The target was a DUF5655 domain-containing protein from Xanthomonadales.

Target sequence: MRNRPTTLVDLYKALESIANSLGPIEFVSRQRYILLRSRRVFADVVVMSDALRLAIHLDRIVTHPLIIKTVAEGRQVTVVTKLRTREDLKAVQLLLREAYELSIA

Starting nanobody, numbered sequentially along the chain: EVKLVESGGGLVQPGGSLRLSCAASGSISSLYIVGWYRQTPGKQRDLVADILLVGRTNYGDSVKGRFTISRDNTKNTVYLQMNSLKPEDTAVYYCYGETSSGKGYWGQGTQVTVSS

Computed backbone of the complex, before any changes:
């Protein structure tokens, strides 16, 4: 019997798989976070103790239950989400694609 | 191109405070990451603190709770407030910046010495 629940590692691997499906990207690991970069960074990830914190760089205001913070800087509007499940990840998947498409435009 | 210039280093007694500044020649808002590293002779540069464009801060374990990083995009400056300084904080402190495309810039360093 498997006695270990789905880990944040598995959730991160699911995020990684989704990101790779968007197109050519680089995962840039730093001590405390991971950058998702095409021609420029379009998202970053922190693996916390109980969640993934995913920042997504957009050019518009977005309302979504998983957003915990929004930061506007010039024309860039970054939404910060906190993801605990694969369903949470699925719920923000289209935002991540949108950010990728903006980063290569 | 970005040029980073540190200031504010010096000699201070244990328990004292210093504030480091890092001025950028280009727009600091073009840097996705800005931060501070420190180095003692014969060792690698260690992360002290960094701040991401969205304002998330990260600290090395030995300075957490004592040091505070901030950025002021209108002044093109990054600050490191260092409180409760200890002799083991003695090092050359380097400002570091990295663009969203991955290009990195280092300052020339400023010496901080904590000695009784």
């Amino acid at each position: 019997m498997r006695n270990r629940p789905t880990t944040l590692v598995d959730l991160y691997k699911a995020l990684e798989s989704i990101a790779n499906s968007l197109g050519p990207i680089e995962f840039v690991s730093r001590q405390r976070y991971i950058l998702l970069r095409s021609r420029r960074v379009f998202a970053d990830v922190v693996v916390m103790s109980d969640a993934l914190r995913l920042a997504i760089h957009l050019d518009r205001i977005v309302t979504h239950p998983l957003i915990i913070k929004t930061v506007a800087e010039g024309r860039q509007v970054t939404v910060v989400t906190k993801l605990r499940t694969r369903e949470d990840l699925k719920a923000v998947q289209l935002l991540l694609r949108e950010a990728y498409e903006l980063s290569i435009a | 191109e970005v040029k980073l210039v540190e200031s504010g280093g010096g000699l201070v007694q244990p328990g004292g405070s210093l504030r480091l500044s890092c001025a950028a020649s280009g727009s600091i808002s073009s840097l996705y990451i800005v931060g501070w590293y420190r180095q003692t002779p014969g060792k690698q540069r260690d992360l002290v603190a960094d701040i991401l464009l969205v304002g998330r801060t990260n600290y090395g374990d030995s300075v957490k709770g004592r040091f505070t990083i901030s950025r002021d995009n209108t002044k093109n400056t990054v600050y490191l407030q260092m409180n409760s300084l200890k002799p083991e904080d003695t090092a050359v402190y380097y400002c570091y910046g990295e663009t969203s495309s991955g290009k990195g810039y280092w300052g020339q360093g400023t010496q901080v010495t904590v000695s009784s």

All structures here were predicted, and every binding outcome was computed from them rather than measured.

The first variant changed the binder's Asp50 to Trp and Val54 to Asn, both in CDR2. Its predicted interaction lost a great deal of strength against the baseline, the starting design. Asp50 had hydrogen-bonded to and packed against the target's Tyr33, while Val54 had rested on the target's Thr78. The variant could not be placed on the target with confidence, so neither mutation could be singled out.

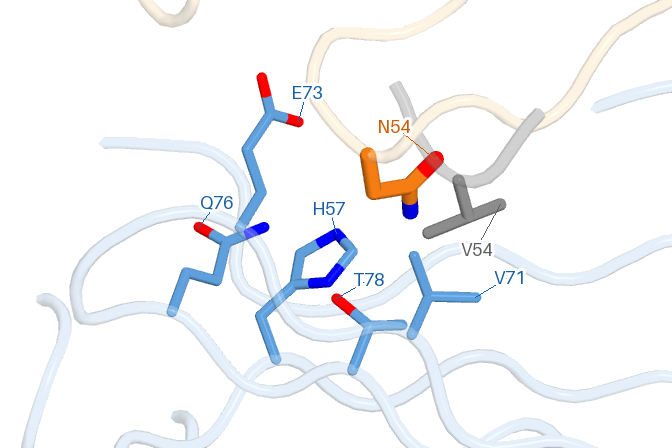
Val54 to Asn near the target's His57, Val71 and Thr78, with the old side chain in gray, the new one in orange and target residues in blue. In every panel, a dashed line is a polar contact in that particular model; the description keeps to bonds found in a majority of the models.

Next came Val54 to Ile with Gly102 to Ala in CDR3. This variant's affinity was estimated to be lower than the baseline's. Ile54 kept the contact with the target's Thr78, reached Val71 and made a backbone hydrogen bond to Lys69, while Ala102 only grazed the target's Arg37. Elsewhere, the binder's Arg56 gained a salt bridge to the target's Asp44, but its Asp61 lost one to the target's Arg32. These mixed changes offered no clear explanation.

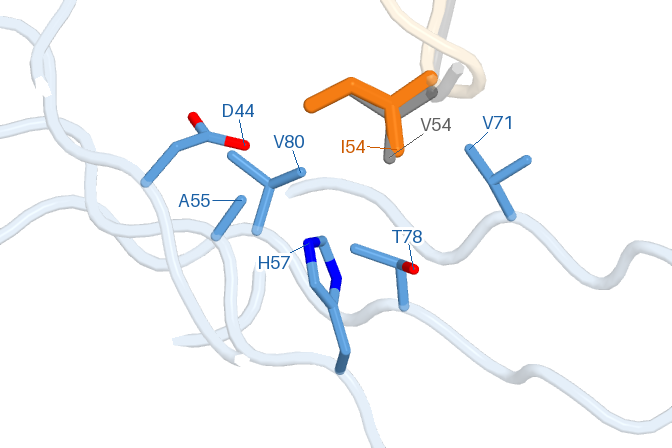
Val54 to Ile, with the target's Val71, Thr78 and Val80.

Asp50 to Tyr was then paired with Leu52 to Glu. Versus the baseline, this was predicted to be a much weaker binder, and no reliable complex emerged. Both original CDR2 residues had packed on the target's Tyr33. A bulky ring at 50 may have crowded that tyrosine, and Glu52 would have brought a negative charge near the target's Asp44.

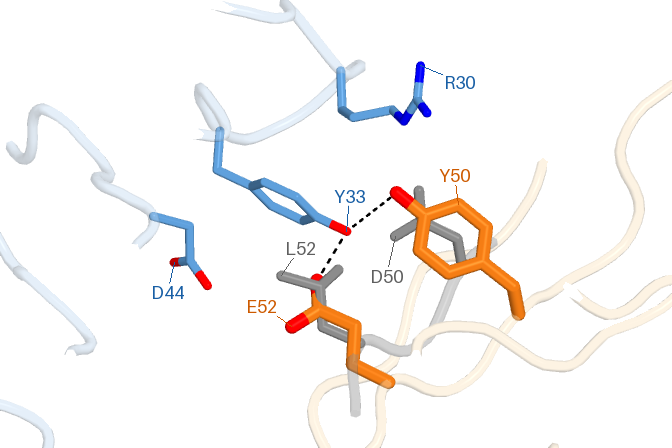
Leu52 to Glu and Asp50 to Tyr, with the target's Arg30, Tyr33 and Asp44.

Carrying Ile33 to Val in CDR1 and Ser101 to Arg in CDR3, the binder was expected to attach about as firmly as the baseline. The shorter Val33 largely let go of the target's Tyr33. Ser101 had skimmed the target's Arg37, Arg39 and Arg40, and Arg101 now sat close to the like charge of Arg39. Neither change looked helpful, but the pair was tolerated.

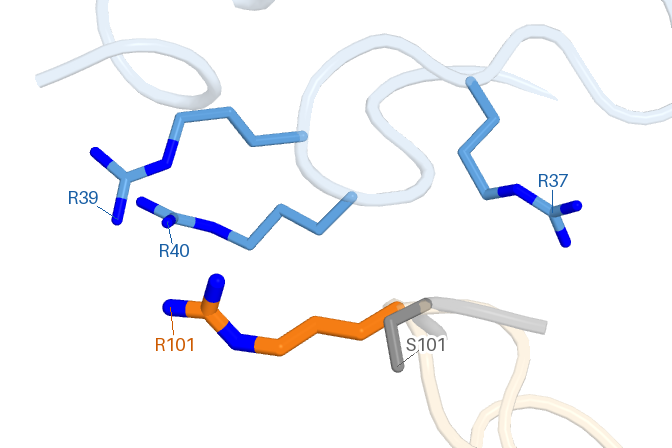
Ser101 to Arg, with the target's Arg37, Arg39 and Arg40.

The following variant combined Arg56 to Val in CDR2 with Gly104 to Gln in CDR3. Its modelled interaction gained strength over the baseline. Arg56 had packed on the target's Val46 but lay near the target's positively charged Arg53. Val56 kept the packing, added the target's Tyr33 and removed the potential repulsion. Position 104 had no consistent contact before or after, which made Val56 the likelier contributor, though it was not tested alone. Both mutations entered the baseline.

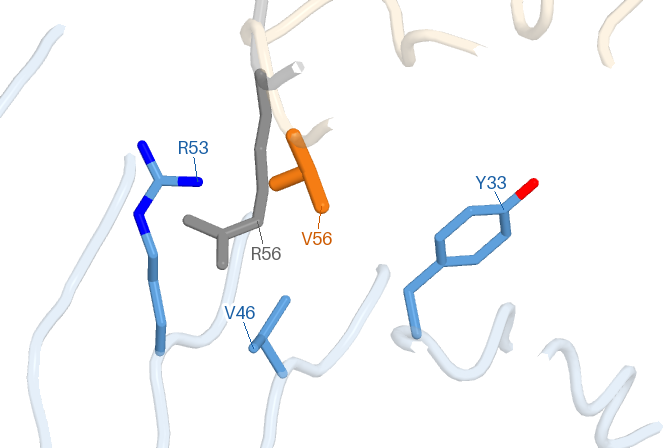
Arg56 to Val, with the target's Tyr33, Val46 and Arg53.

With Tyr59 to Phe in CDR2 and Gly102 to Thr, affinity was estimated to be lower than the new baseline's. Old and new residues alike only brushed the target, position 59 at Gln31 and position 102 at Arg37. Farther away, the binder's Tyr32 stopped packing on the target's Leu35, and its framework Asn73 lost hold of the target's Glu73. Any harm therefore seemed indirect.

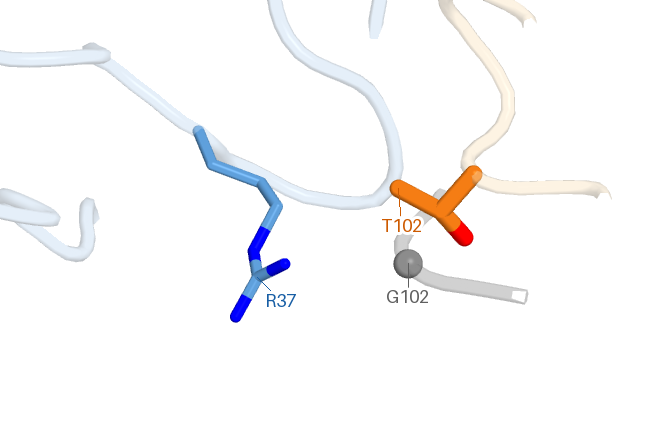
Gly102 to Thr, with the target's Arg37.

Another variant brought together Tyr32 to Lys and Ile33 to Val in CDR1, plus Leu53 to Val in CDR2. It was predicted to be a weaker binder than the baseline. Tyr32 had packed on the target's Leu35, Val41, Asp44 and His57, hydrogen-bonding to the last two. Lys32 formed a salt bridge with Asp44 and kept Val41 and His57, but lost Leu35. The binder's positions 33 and 53 stayed peripheral. Reduced hydrophobic packing at 32 was one possible cause.

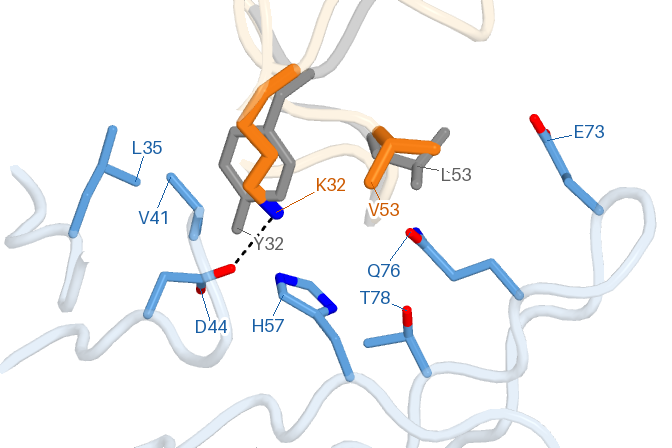
Tyr32 to Lys and Leu53 to Val, with the target's Leu35, Val41, Asp44, His57 and Glu73.

Carrying Tyr32 to Leu alone, the binder was expected to attach about as firmly as the baseline. Leucine gave up the hydrogen bonds to the target's Asp44 and His57 but still packed on Leu35 and Val41. The binder's Glu98 also picked up a salt bridge to the target's Arg30. This suggested that covering the hydrophobic patch mattered more than the tyrosine's hydroxyl. The baseline kept Tyr32.

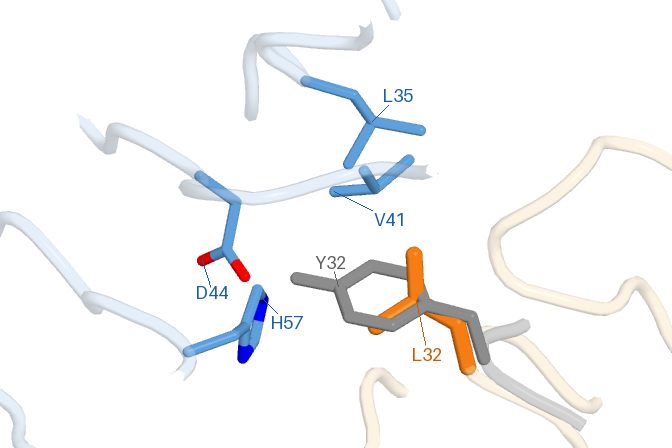
Tyr32 to Leu, with the target's Leu35, Val41, Asp44 and His57.

Ile33 to Met, Leu52 to Asn and Ser101 to Trp were tried together. The computed interaction lost much of its strength, and the binder had no dependable placement. Of the original residues, only Leu52 had been well engaged, against the target's Tyr33 and Asp44. A polar amide there may have been a poor substitute for a hydrophobic side chain, although the two larger replacements could also have interfered.

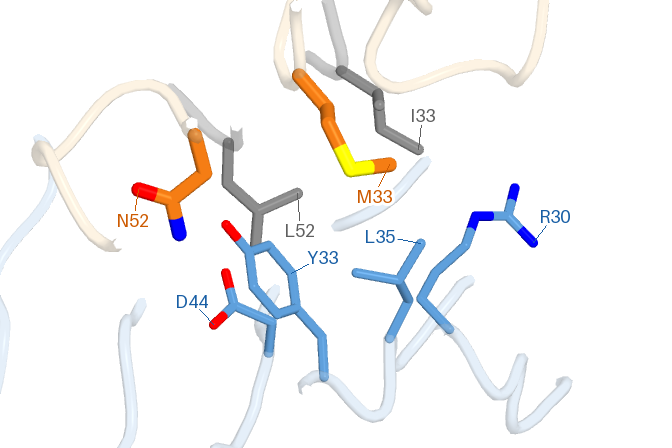
Leu52 to Asn and Ile33 to Met, with the target's Arg30, Tyr33, Leu35 and Asp44.

Ser101 to Arg then returned on its own, with an affinity estimated to be close to the baseline's. Where serine had lightly touched the target's Arg39 and Arg40, arginine again placed a positive charge near Arg39. A long, flexible side chain at the rim can turn toward water, which may be why this cost so little.

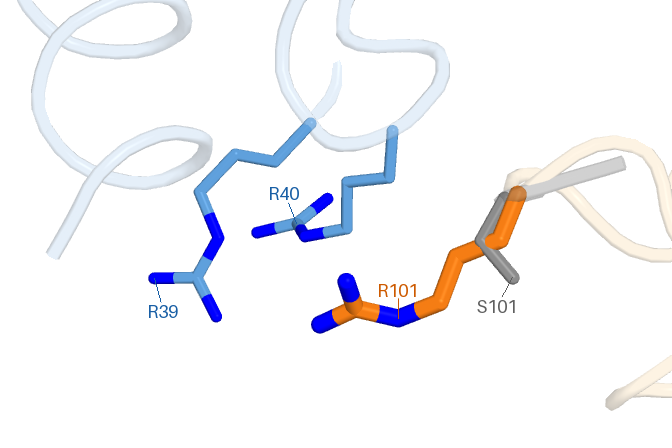
Ser101 to Arg, with the target's Arg39 and Arg40.

Versus the baseline, the Val34 to Ala variant was predicted to be an equally good binder. This CDR1 position made no lasting contact with the target in either form, so trimming it removed nothing directly from the interface.

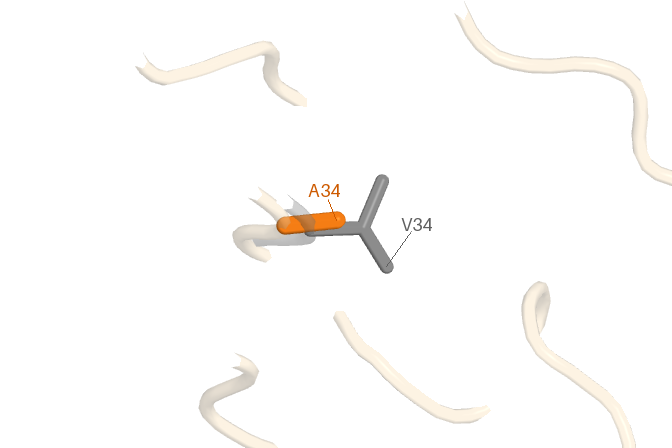
Val34 to Ala, with no target residue near enough to be drawn.

Carrying Tyr32 to Trp and Tyr59 to Val, the binder was expected to attach far less firmly. Trp32 touched the target's Val41, His57 and Gln76, but lost both Leu35 and the hydrogen bonds to Asp44 and His57. Val59 gave up a faint contact with the target's Gln31, and the binder's Lys64 came near the like-charged target Arg32. Since leucine had managed without those hydrogen bonds, a poor fit of the larger ring seemed a better explanation, though Val59 could have contributed.

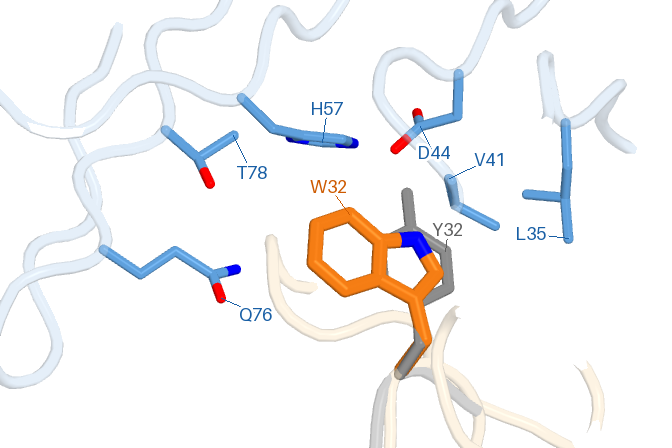
Tyr32 to Trp, with the target's Leu35, Val41, Asp44, His57 and Gln76.

With Leu52 to Ile and Gly102 to Pro, the predicted interaction kept roughly the strength of the baseline. Ile52 packed on the target's Tyr33 and Asp44 just as leucine had, consistent with a site that accepts a similarly sized hydrophobic residue. Pro102 turned a glancing contact with the target's Arg37 into closer packing, without a net benefit. Neither was carried forward.

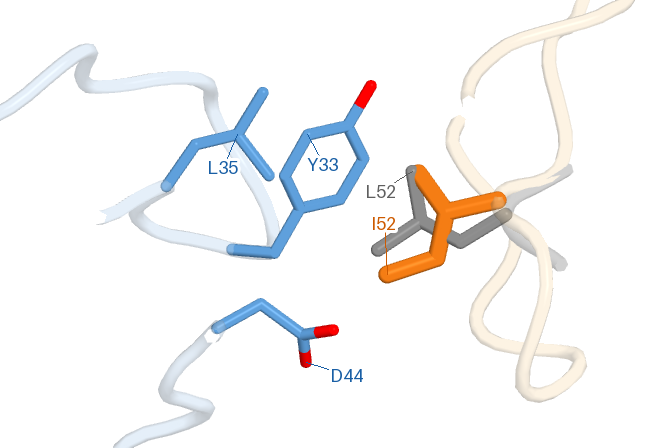
Leu52 to Ile, with the target's Tyr33, Leu35 and Asp44.

The Val54 to Thr variant's affinity was estimated to be higher than the baseline's. Val54 had been lying against the target's Val71, Thr78 and Val80, with a backbone hydrogen bond to Lys69. Thr54 had different partners on the target: it hydrogen-bonded to Asp44, packed on Asp44 and Ala55, and made a backbone hydrogen bond to Arg53. Threonine is about valine's size but has a hydroxyl, which probably let the loop settle by the acidic side chain. Thr54 joined the baseline.

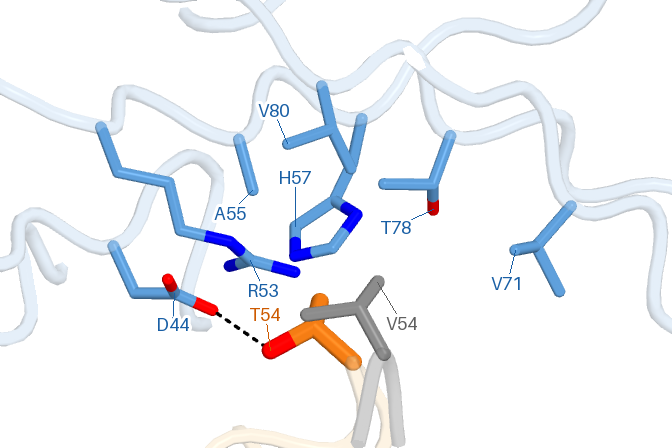
Val54 to Thr, with the target's Asp44, Arg53, Ala55, Val71 and Thr78.

Thr54 to Arg came next, along with Tyr59 to Asn and, in CDR3, Ser100 to Trp. This variant was predicted to be a stronger binder than the baseline. Arg54 replaced the hydrogen bond to the target's Asp44 with a salt bridge and stayed against Ala55. Trp100 preserved the backbone-to-backbone hydrogen bond with the target's Val41, trading serine's additional bond there and its contact with Arg40 for packing on Val41 and His57. Asn59 remained at the fringe, by the target's Gln31. Charge pairing and broader packing were both plausible gains, but could not be separated. All three mutations were kept.

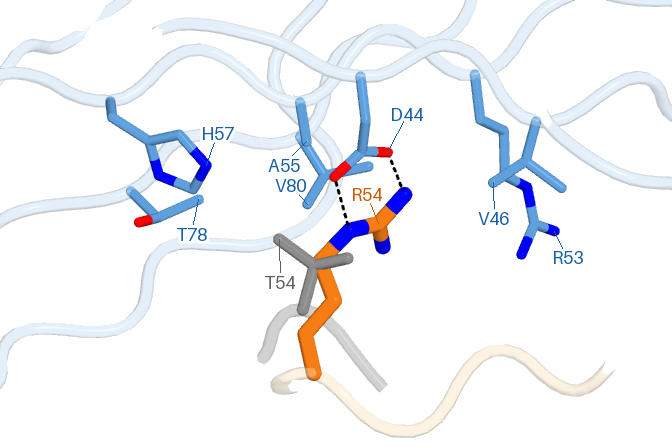
Thr54 to Arg, with the target's Asp44, Arg53, Ala55 and His57.

Carrying Asp50 to Ser, Thr57 to Val and Trp100 to Phe, the binder was expected to attach much less firmly than this baseline. Asp50 had formed a salt bridge with the target's Arg30 as well as bonding to and packing on Tyr33, whereas Ser50 hardly reached the tyrosine. Val57 retained its backbone hydrogen bond to the target's Arg32. Phe100 held on to the target's Val41 but exchanged His57 for Arg40 and Gln76. The binder's Ile33 and Leu52 also slipped off the target's Leu35. Losing Asp50 was the leading suspect, since even a small replacement accompanied a large drop.

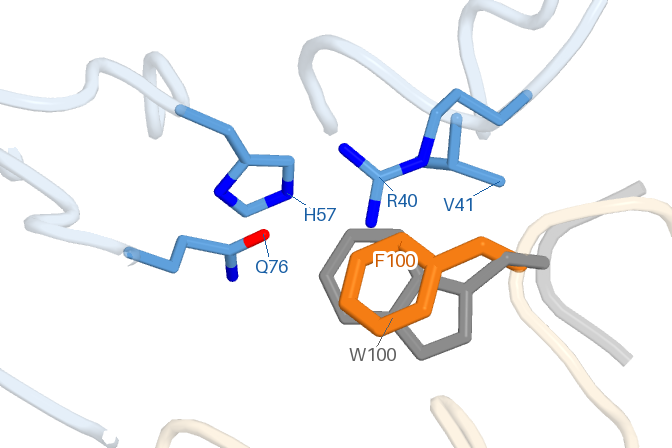
Trp100 to Phe, with the target's Arg40, Val41, His57 and Gln76.

With Tyr32 to Pro alone, the modelled interaction lost a great deal of strength, and no trustworthy binding arrangement remained. Tyr32 had covered the target's Leu35, Val41 and His57 and hydrogen-bonded to Asp44 and His57. Proline has little reach and constrains the backbone, so it probably left that patch uncovered and may have distorted CDR1.

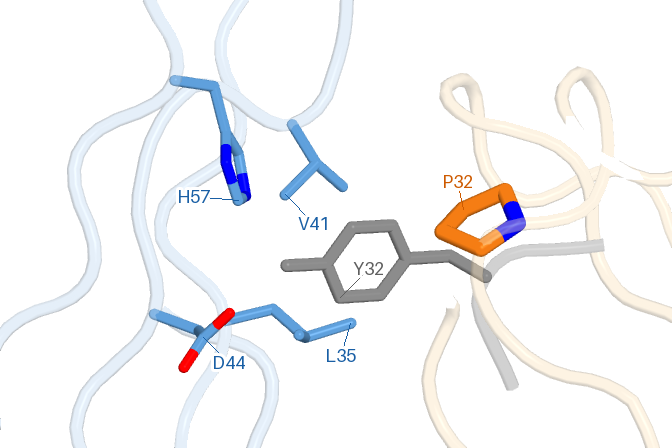
Tyr32 to Pro, with the target's Leu35, Val41, Asp44 and His57.

The best design overall carried Val54 to Arg (by way of Thr), Arg56 to Val, Tyr59 to Asn, Ser100 to Trp and Gly104 to Gln. It had a confidently modelled interface and was predicted to bind far more strongly than the starting nanobody.

Final sequence: EVKLVESGGGLVQPGGSLRLSCAASGSISSLYIVGWYRQTPGKQRDLVADILLRGVTNNGDSVKGRFTISRDNTKNTVYLQMNSLKPEDTAVYYCYGETWSGKQYWGQGTQVTVSS

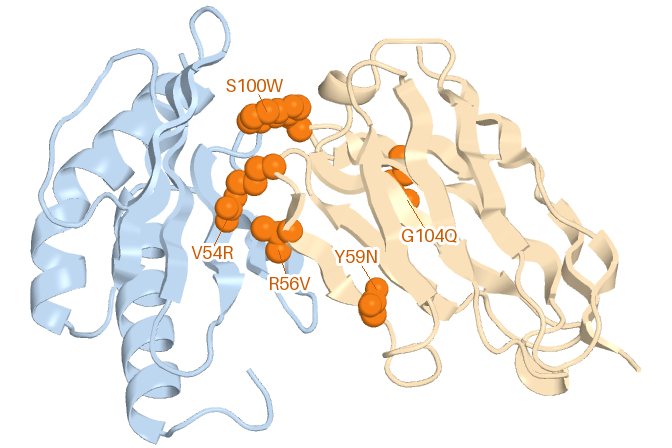
The whole final complex, with the target in pale blue, the binder in pale orange and side chains that differ from the start as orange spheres.

Taken together, the predictions favored a binder that covered the target's strand residues with hydrophobic side chains and matched the charges around them. Binder position 32 suited Tyr or Leu over the target's Leu35 and Val41. Around the target's Tyr33, the favored residues were Asp at 50, which also paired with the target's Arg30, and Leu or Ile at 52. Position 54 did best with a partner for the target's Asp44, either Thr or Arg, while a small, uncharged Val at 56 suited the target's Val46. In CDR3, the best design set Trp100 against the target's Val41 and His57 and paired Glu98 with the target's Arg37. Glu98 was never varied, nor was the binder's Asn58, which held the target's Arg32 and Tyr33.

The predictions argued against Pro at 32 and, less directly, against Lys or Trp there, replacing Asp50, polar residues at 52, and a positive charge at 56 beside the target's Arg53. Those further cautions all came from variants with several mutations. At the edge of the interface, Ala34 and Arg101 were tolerated but brought no predicted gain.